# Editing an antibody against a clostridial UPF0033 domain-containing protein

The target, a UPF0033 domain-containing protein from Clostridia: MIWELISFGEICPLPLLKAIEKYKKMEKGDVLKIVVDHSCSLKNIQEYFLKLNCSVEIDEVLNGVWEIYIKK

The starting antibody Fv, numbered sequentially along each chain: VH: EVQLVQSGPEVKKPGASIKVSCRASGYTFTKYVMTWVRQAPGQGLEWMGWILVEYDFANSAQKFQGRVTMTTDTSTSTAYMEVRSLRSDDTAVYYCARSDVDDGTSLSARYWGQGTLVTVSS VL: DIVMTQSPLSLPVTLGQPASISCRSSRGLVTRLGINFLNWFQQRPGQSPRRLIHNASNRASGVPDRFSGSGSRTDFTLKISRVEAEDVGVYYCMQTFDQPNTFGQGTKVEIK

The predicted pose of the binder on its target:
């Protein structure tokens, strides 16, 4: 199942906190897609979920807009 | 009422470590961000970083990475900030501050501790 | 790092008169939602900082209405409509838009 979080105009650590709340509801094998437009969130989200041994993929899909994929 | 009570002043030699404590009361300790700020004597304020208490996840300014560790003990509602390999230019008053985390007020350092003077001298 | 520049650095004022402090950032502090992540703090002599204003213009609870904030993007102002003796201290702006968060140099307000 793919979960989605769109977090435009928000500064870190708010997108990370929202991502964690979605992640808690996910089942093993689910994917969370996070869309952010503030680069400080990339580092926060990546560092946190890598410590949980999740795979984390980041793609800049437009100038200044990133998609982050977290697999539980 | 929200209170942040910090440990007392300390004098340290260069190369030593200091661990400053910040005991929180009057709110749910795990639901907020604890921010650390320092102020060298006669100088302005310098942001050091924060910790998301609930998730034991800290972020610090690049200049402090490798020397600073931020931790908490949720059973005592206490935040800690440790600076290793102290230098004389680490002499400062160290503050803890509770930052709210929401769309409009993230990391605004709403409530402050009384400060802890750390003096580093040879 | 975002550089925050305050002006003036020293502000002698007469009791009952207005005071105005400028804060300029090296980069815009506004998001797509139109929120400016600029905060103002007061530090009285010998005390911890106290939050006055968040998000450029929102007065914190318990802060007298003689304090007001304005501005957007890179240019911000703190005003005290009528300075009182208890307003003596150093005032700092702080951005939380990006990390590291940074403060201005401070503006020392004194009664002349």
């Amino acid at each position: 199942m793919i979960w989605e979080l769109i977090s435009f105009g928000e500064i870190c650590p708010l997108p990370l906190l929202k991502a964690i709340e979605k992640y808690k509801k996910m089942e093993k094998g689910d994917v969370l897609k996070i869309v952010v437009d503030h680069s400080c969130s990339l580092k926060n989200i990546q560092e946190y979920f890598l410590k949980l041994n999740c795979s984390v993929e980041i793609d800049e899909v437009l100038n200044g807009v990133w998609e982050i994929y977290i697999k539980k | 009422e929200v209170q942040l009570v910090q440990s007392g002043p300390e004098v340290k030699k260069p190369g030593a470590s200091i661990k400053v404590s910040c005991r929180a009361s009057g709110y749910t300790f795990t639901k907020y961000v604890m921010t650390w700020v320092r102020q060298a004597p006669g100088q302005g304020l310098e942001w050091m970083g924060w910790i998301l208490v609930e998730y034991d996840f800290a972020n610090s300014a690049q200049k402090f990475q490798g020397r600073v560790t931020m931790t908490t003990d949720t059973s005592t509602s206490t935040a800690y900030m440790e600076v290793r390999s102290l230098r004389s230019d680490d002499t400062a008053v160290y503050y803890c501050a509770r930052s709210d985390v929401d769309d409009g007020t993230s990391l605004s350092a709403r409530y402050w501790g009384q400060g802890t003077l750390v003096t580093v001298s040879s | 790092d975002i550089v925050m520049t305050q002006s003036p650095l020293s502000l002698p004022v007469t009791l009952g008169q207005p005071a105005s402090i400028s804060c300029r950032s090296s980069r815009g502090l506004v998001t797509r939602l139109g929120i400016n992540f600029l905060n103002w703090f007061q530090q009285r002599p010998g005390q911890s900082p106290r939050r006055l204003i968040h998000n450029a213009s929102n007065r914190a609870s318990g802060v007298p209405d003689r304090f007001s904030g304005s501005g957007s993007r890179t240019d911000f102002t703190l005003k005290i409509s009528r300075v009182e003796a208890e307003d003596v201290g150093v005032y700092y702006c702080m951005q939380t838009f990006d990390q590291p968060n940074t403060f201005g140099q401070g503006t020392k307000v004194e009664i002349k």

All structures and effects on binding here are computed predictions, not measurements.

## Candidate 1

Are heavy Y55R, heavy D102Y and light F97V together neutral for predicted binding?

Result: No, they are predicted to be detrimental. In CDR-H2, heavy Y55 lies against target L17, I20, K24 and Y48, hydrogen-bonding to E21 and K24. Arginine keeps only I20 and Y48 and brings positive charge near K24, a plausible cost. Light V97 also trades target H38 for I11, while heavy Y102 settles against target L14.

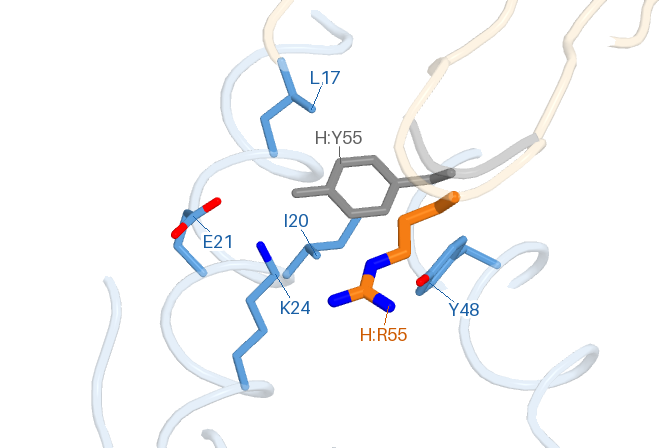
Heavy Y55R near target L17, I20, E21, K24 and Y48, with the old side chain gray, the new one orange and the target's residues blue. The close-ups each come from a single predicted structure, whose polar contacts are dashed; the text follows the consensus of the predictions, so the two can differ.

## Candidate 2

Judge heavy D103N and S106A with light T31K and F97D: does predicted binding drop?

Result: Yes, it drops sharply in the model. Light T31, in CDR-L1, hydrogen-bonds to the backbone of target G9, whereas lysine finds no stable contact. Light D97 only grazes target H38. These losses may outweigh removing the repulsion between heavy D103 and target E10.

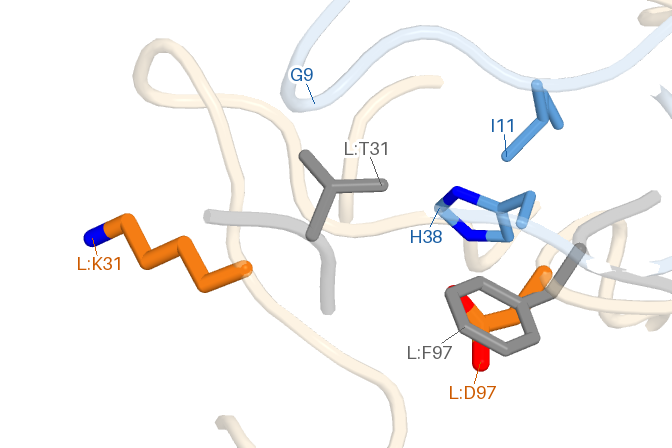
Light F97D and T31K near target G9, I11 and H38.

## Candidate 3

Choose one label for the predicted effect of light F37W: beneficial, detrimental or neutral.

Result: Beneficial, by prediction. Both rings rest on target I11, and the larger indole may cover this hydrophobic loop residue better. The gain comes despite heavy V101 losing target P13. This candidate becomes the parent.

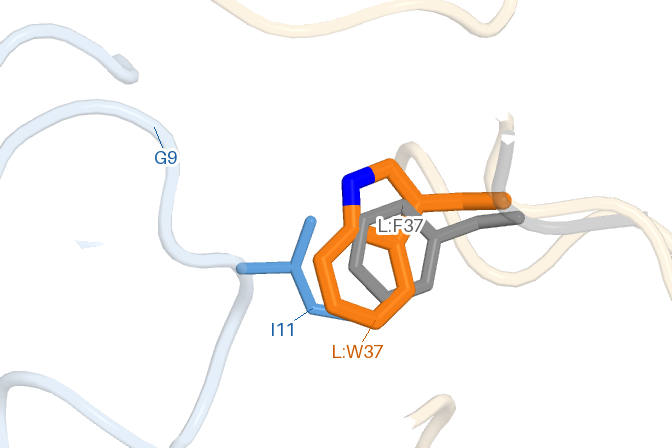
Light F37W near target G9 and I11.

## Candidate 4

Are heavy L52F, F57N and G104R with light R32N expected to make the antibody stickier?

Result: No, it is predicted to be far less sticky. Heavy F57 covers target helix residues L16, E47 and Y48, but the small, polar asparagine only skims that surface. Heavy F52 loses target P13, and light N32 reduces a salt bridge with target D37 to a hydrogen bond. Any of these could contribute.

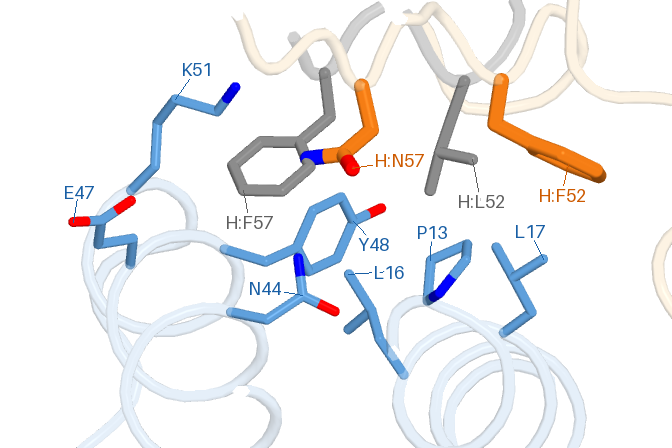
Heavy F57N and L52F near target P13, L16, L17, E47 and Y48.

## Candidate 5

Is predicted binding preserved, improved or reduced after heavy L52I with light F97N and Q99E?

Result: Improved, in the model. Heavy I52 retains target P13 and L17. In CDR-L3, light N97 hydrogen-bonds to target H38 where a ring rested, and light E99 keeps target C40 but leaves C12. Light T31 and R32 gain packing with target H38 and D37, respectively. No edit can be singled out, and all three enter the parent.

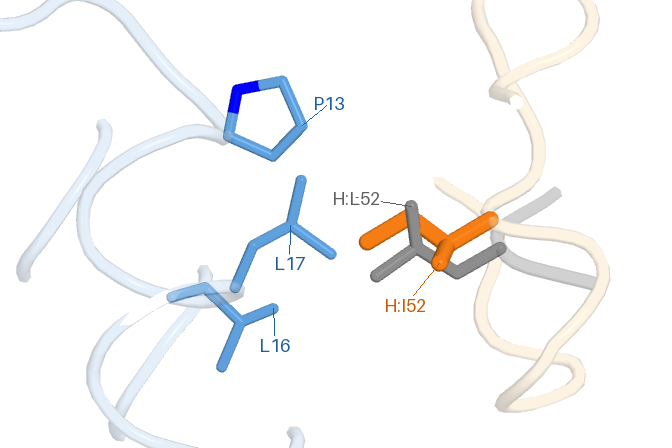
Heavy L52I near target P13, L16 and L17.

## Candidate 6

Do heavy Y55A, F57Y and L107R weaken or strengthen predicted binding?

Result: They are predicted to weaken it. Heavy Y57 keeps the old ring's contacts and adds a hydrogen bond to target E47. However, heavy A55 is too short to reach target L17, I20 or K24, and heavy R107 leaves target P13. Losing the ring at heavy 55 is a likely cost.

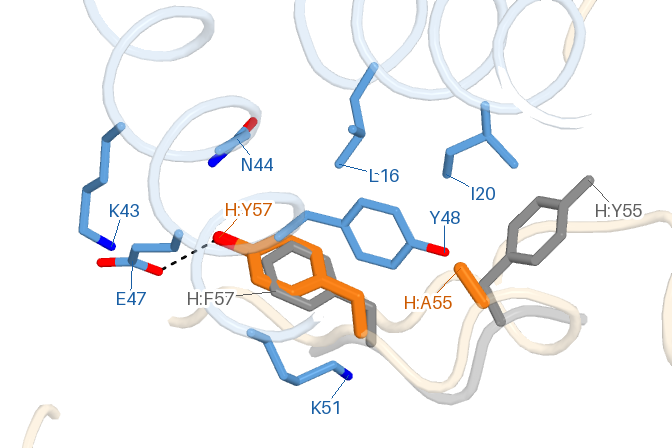
Heavy F57Y and Y55A near target L16, I20, E47 and Y48.

## Candidate 7

Is heavy T105Y neutral for predicted binding?

Result: Yes, it is computed to be neutral. Neither side chain at this CDR-H3 position holds a contact with the target, so the ring probably has little to add. The parent stays.

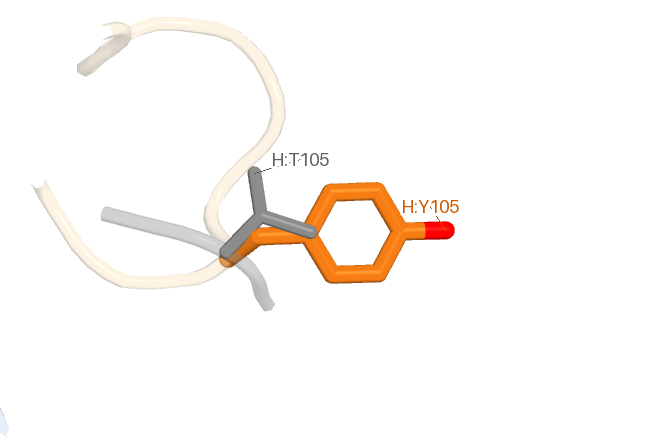
Heavy T105Y, with no target residue close enough to draw.

## Candidate 8

Judge heavy F57P with light T31S, T96L and N97S: does predicted binding drop?

Result: Yes, the predicted fall is steep. Heavy P57 loses target N44 and E47, light S31 loses the bond to target G9, and light R32 no longer bridges to target D37. New packing between light L96 and target I11 apparently cannot compensate.

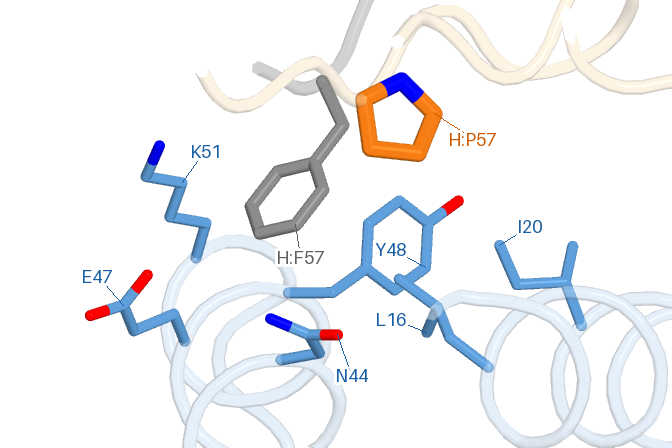
Heavy F57P near target L16, N44, E47 and Y48.

## Candidate 9

Is heavy D103G with light R32N, N97F and D98Y expected to be beneficial, detrimental or neutral?

Result: Strongly detrimental, by prediction. Shorter and uncharged, light N32 only brushes target D37, and neighbouring light T31 loses its bond to target G9. Light F97 still meets target H38, while the other two edits remove only marginal contacts. The loosened CDR-L1 grip is the likeliest cause.

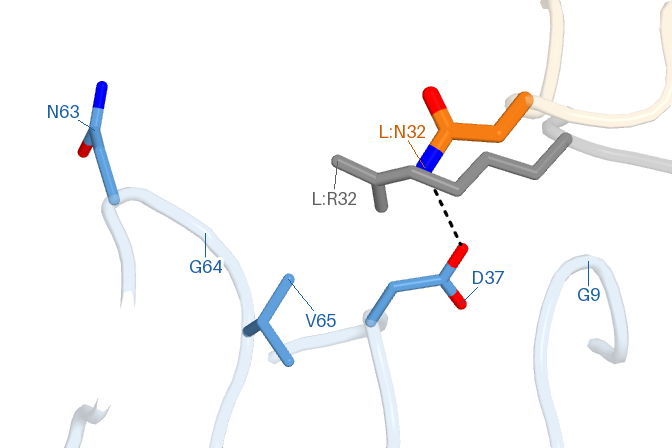
Light R32N near target G9, D37 and V65.

## Candidate 10

Does heavy S106F with light R32N, N97Y and E99H make the modelled antibody stickier?

Result: No, it is predicted to be much less sticky. Heavy F106 extends from target I11 across P13, L14 and L17, and light Y97 holds target H38. Yet light N32 again forfeits the salt bridge, and light H99 scarcely reaches target C40. Extra hydrophobic contact does not rescue this combination.

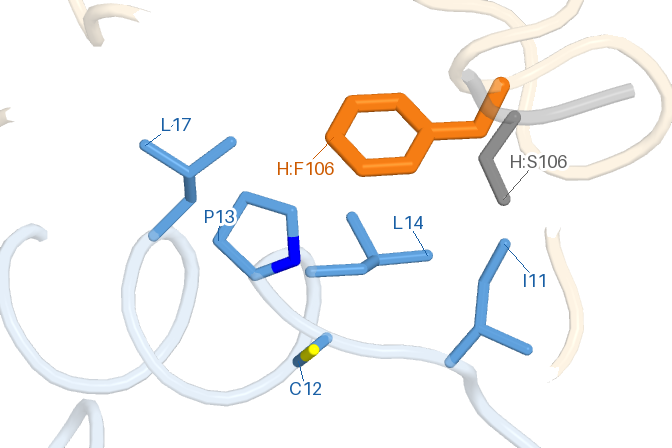
Heavy S106F near target I11, P13, L14 and L17.

## Candidate 11

Do heavy I52L and D56G with light W37F and N97L preserve, improve or reduce predicted binding?

Result: Predicted binding is reduced. Heavy L52 adds target L16, and light L97 replaces the hydrogen bond to target H38 with nonpolar contact. Light F37 still meets target I11 but undoes the gain of candidate 3, which may explain part of the decline. Heavy F57 also loses target N44.

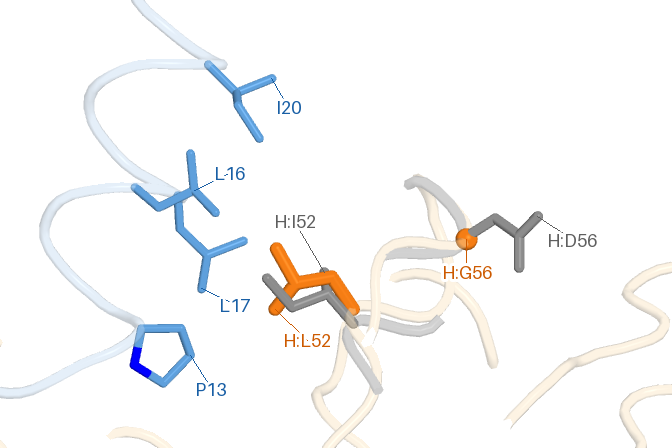
Heavy I52L and D56G near target P13, L16, L17 and I20.

## Candidate 12

Are heavy W50N and D103H with light L33H and T96I expected to weaken or strengthen binding?

Result: Predicted binding weakens greatly. Heavy W50 spans target P13 and N44, and asparagine holds neither, making the missing indole the main suspect. Light H33 keeps target G9, light I96 sits more fully against target I11, and heavy H103 stays peripheral.

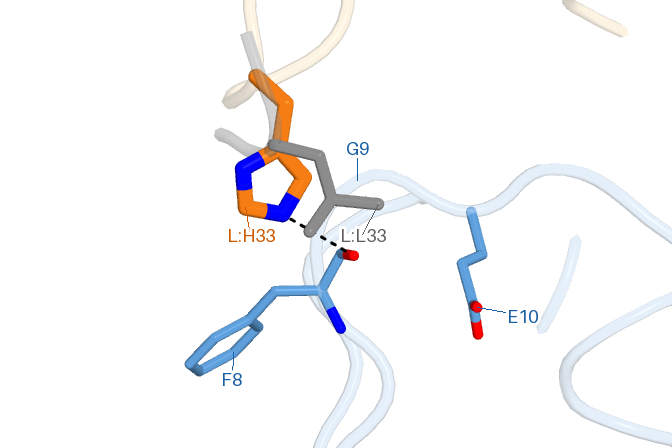
Light L33H near target F8, G9 and E10.

## Candidate 13

Is light D98G a neutral edit for predicted binding?

Result: Yes, it is neutral in the model. The aspartate only grazes target C40, so removing it probably costs little. The parent is unchanged.

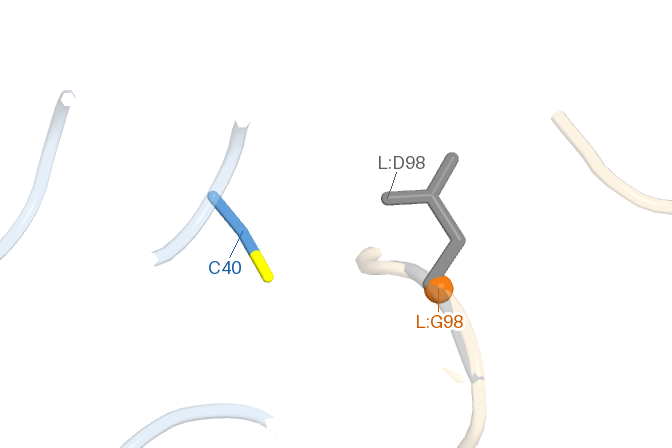
Light D98G near target C40.

## Candidate 14

Judge heavy S106N: does predicted binding drop?

Result: No, the prediction holds steady. Serine rests against target I11, whereas asparagine only brushes I11 and L14. That packing seems dispensable, and the parent stays.

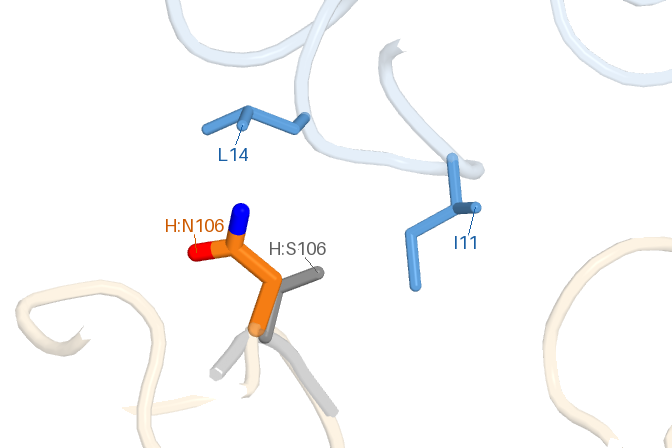
Heavy S106N near target I11 and L14.

## Candidate 15

Choose a label for the predicted effect of light N97A: beneficial, detrimental or neutral.

Result: Neutral, as computed. Alanine gives up the hydrogen bond to target H38 and only skims H38 and I11. That bond therefore seems unlikely to explain the gain in candidate 5. The parent keeps its asparagine.

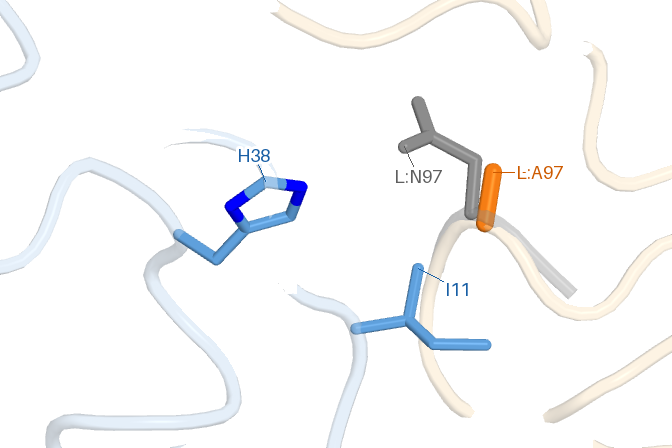
Light N97A near target I11 and H38.

## Candidate 16

Is heavy Y55P with light R32P, L33T and D98G expected to make the antibody stickier?

Result: No, it is predicted to be far less sticky, and the binding pose shifts. Heavy P55 loses target L17 and K24. Light T33 hydrogen-bonds to target D37, but the light R32 salt bridge and the light T31 bond to target G9 disappear. Prolines may also distort both loops.

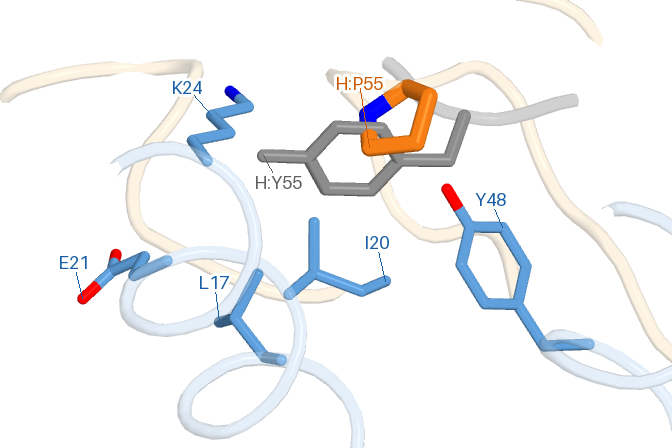
Heavy Y55P near target L17, I20, K24 and Y48.

## Candidate 17

Is predicted binding preserved, improved or reduced after heavy T105Y and L107G with light L33K and T96I?

Result: Improved, by prediction. Light K33 keeps target G9 and adds packing and a salt bridge with E10, despite nearing the like-charged K18. Light I96 firms up contact with target I11, while heavy G107 relinquishes target P13. Heavy T105Y was neutral alone, so the light edits are plausible contributors, though neither is isolated. All four are kept.

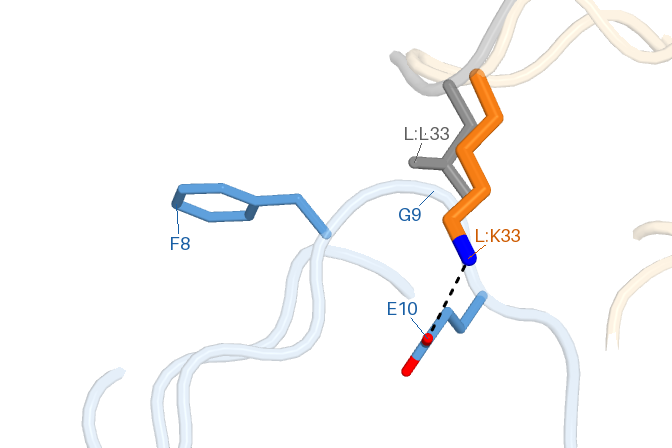
Light L33K near target F8, G9 and E10.

## What this target wants

Candidate 17 is the best design overall, predicted to bind far better than the start, with a confidently modelled interface. It carries heavy L52I, T105Y and L107G, and light L33K, F37W, T96I, F97N and Q99E.

Its sequence: VH: EVQLVQSGPEVKKPGASIKVSCRASGYTFTKYVMTWVRQAPGQGLEWMGWIIVEYDFANSAQKFQGRVTMTTDTSTSTAYMEVRSLRSDDTAVYYCARSDVDDGYSGSARYWGQGTLVTVSS VL: DIVMTQSPLSLPVTLGQPASISCRSSRGLVTRKGINWLNWFQQRPGQSPRRLIHNASNRASGVPDRFSGSGSRTDFTLKISRVEAEDVGVYYCMQINDEPNTFGQGTKVEIK

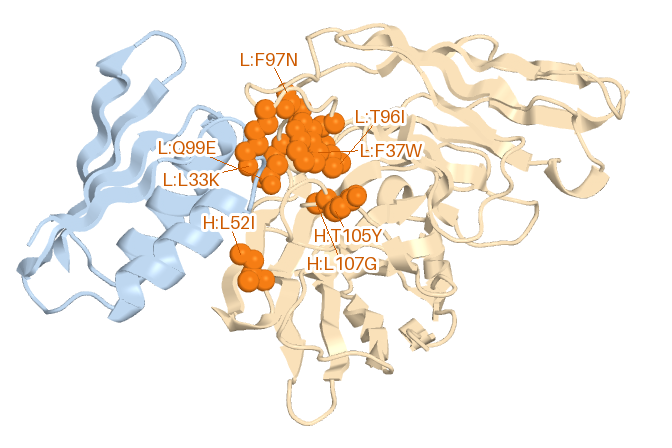
The final complex, with the target pale blue, the antibody pale orange and side chains that differ from the start as orange spheres.

On the heavy chain, the predictions favor broad hydrophobic coverage by CDR-H2. Heavy W50 meets target P13 and N44, aliphatic I52 meets P13 and L17, and F57 covers L16, E47 and Y48. Heavy Y55 combines a ring against target L17 and I20 with hydrogen bonds to E21 and K24.

On the light chain, they favor T31 bonded to the backbone of target G9, and long positive side chains at 32 and 33 facing target D37 and E10. Target I11 suits bulky hydrophobic partners: light W37, the only gain shown by a single edit, and possibly light I96. Heavy 105 and 106 and light 97 and 98 each tolerate the substitution tested alone.

The predictions argue against giving up the rings at heavy 50, 55 and 57, or replacing light T31 or R32. Every candidate that does so fares worse, although each also carries other edits.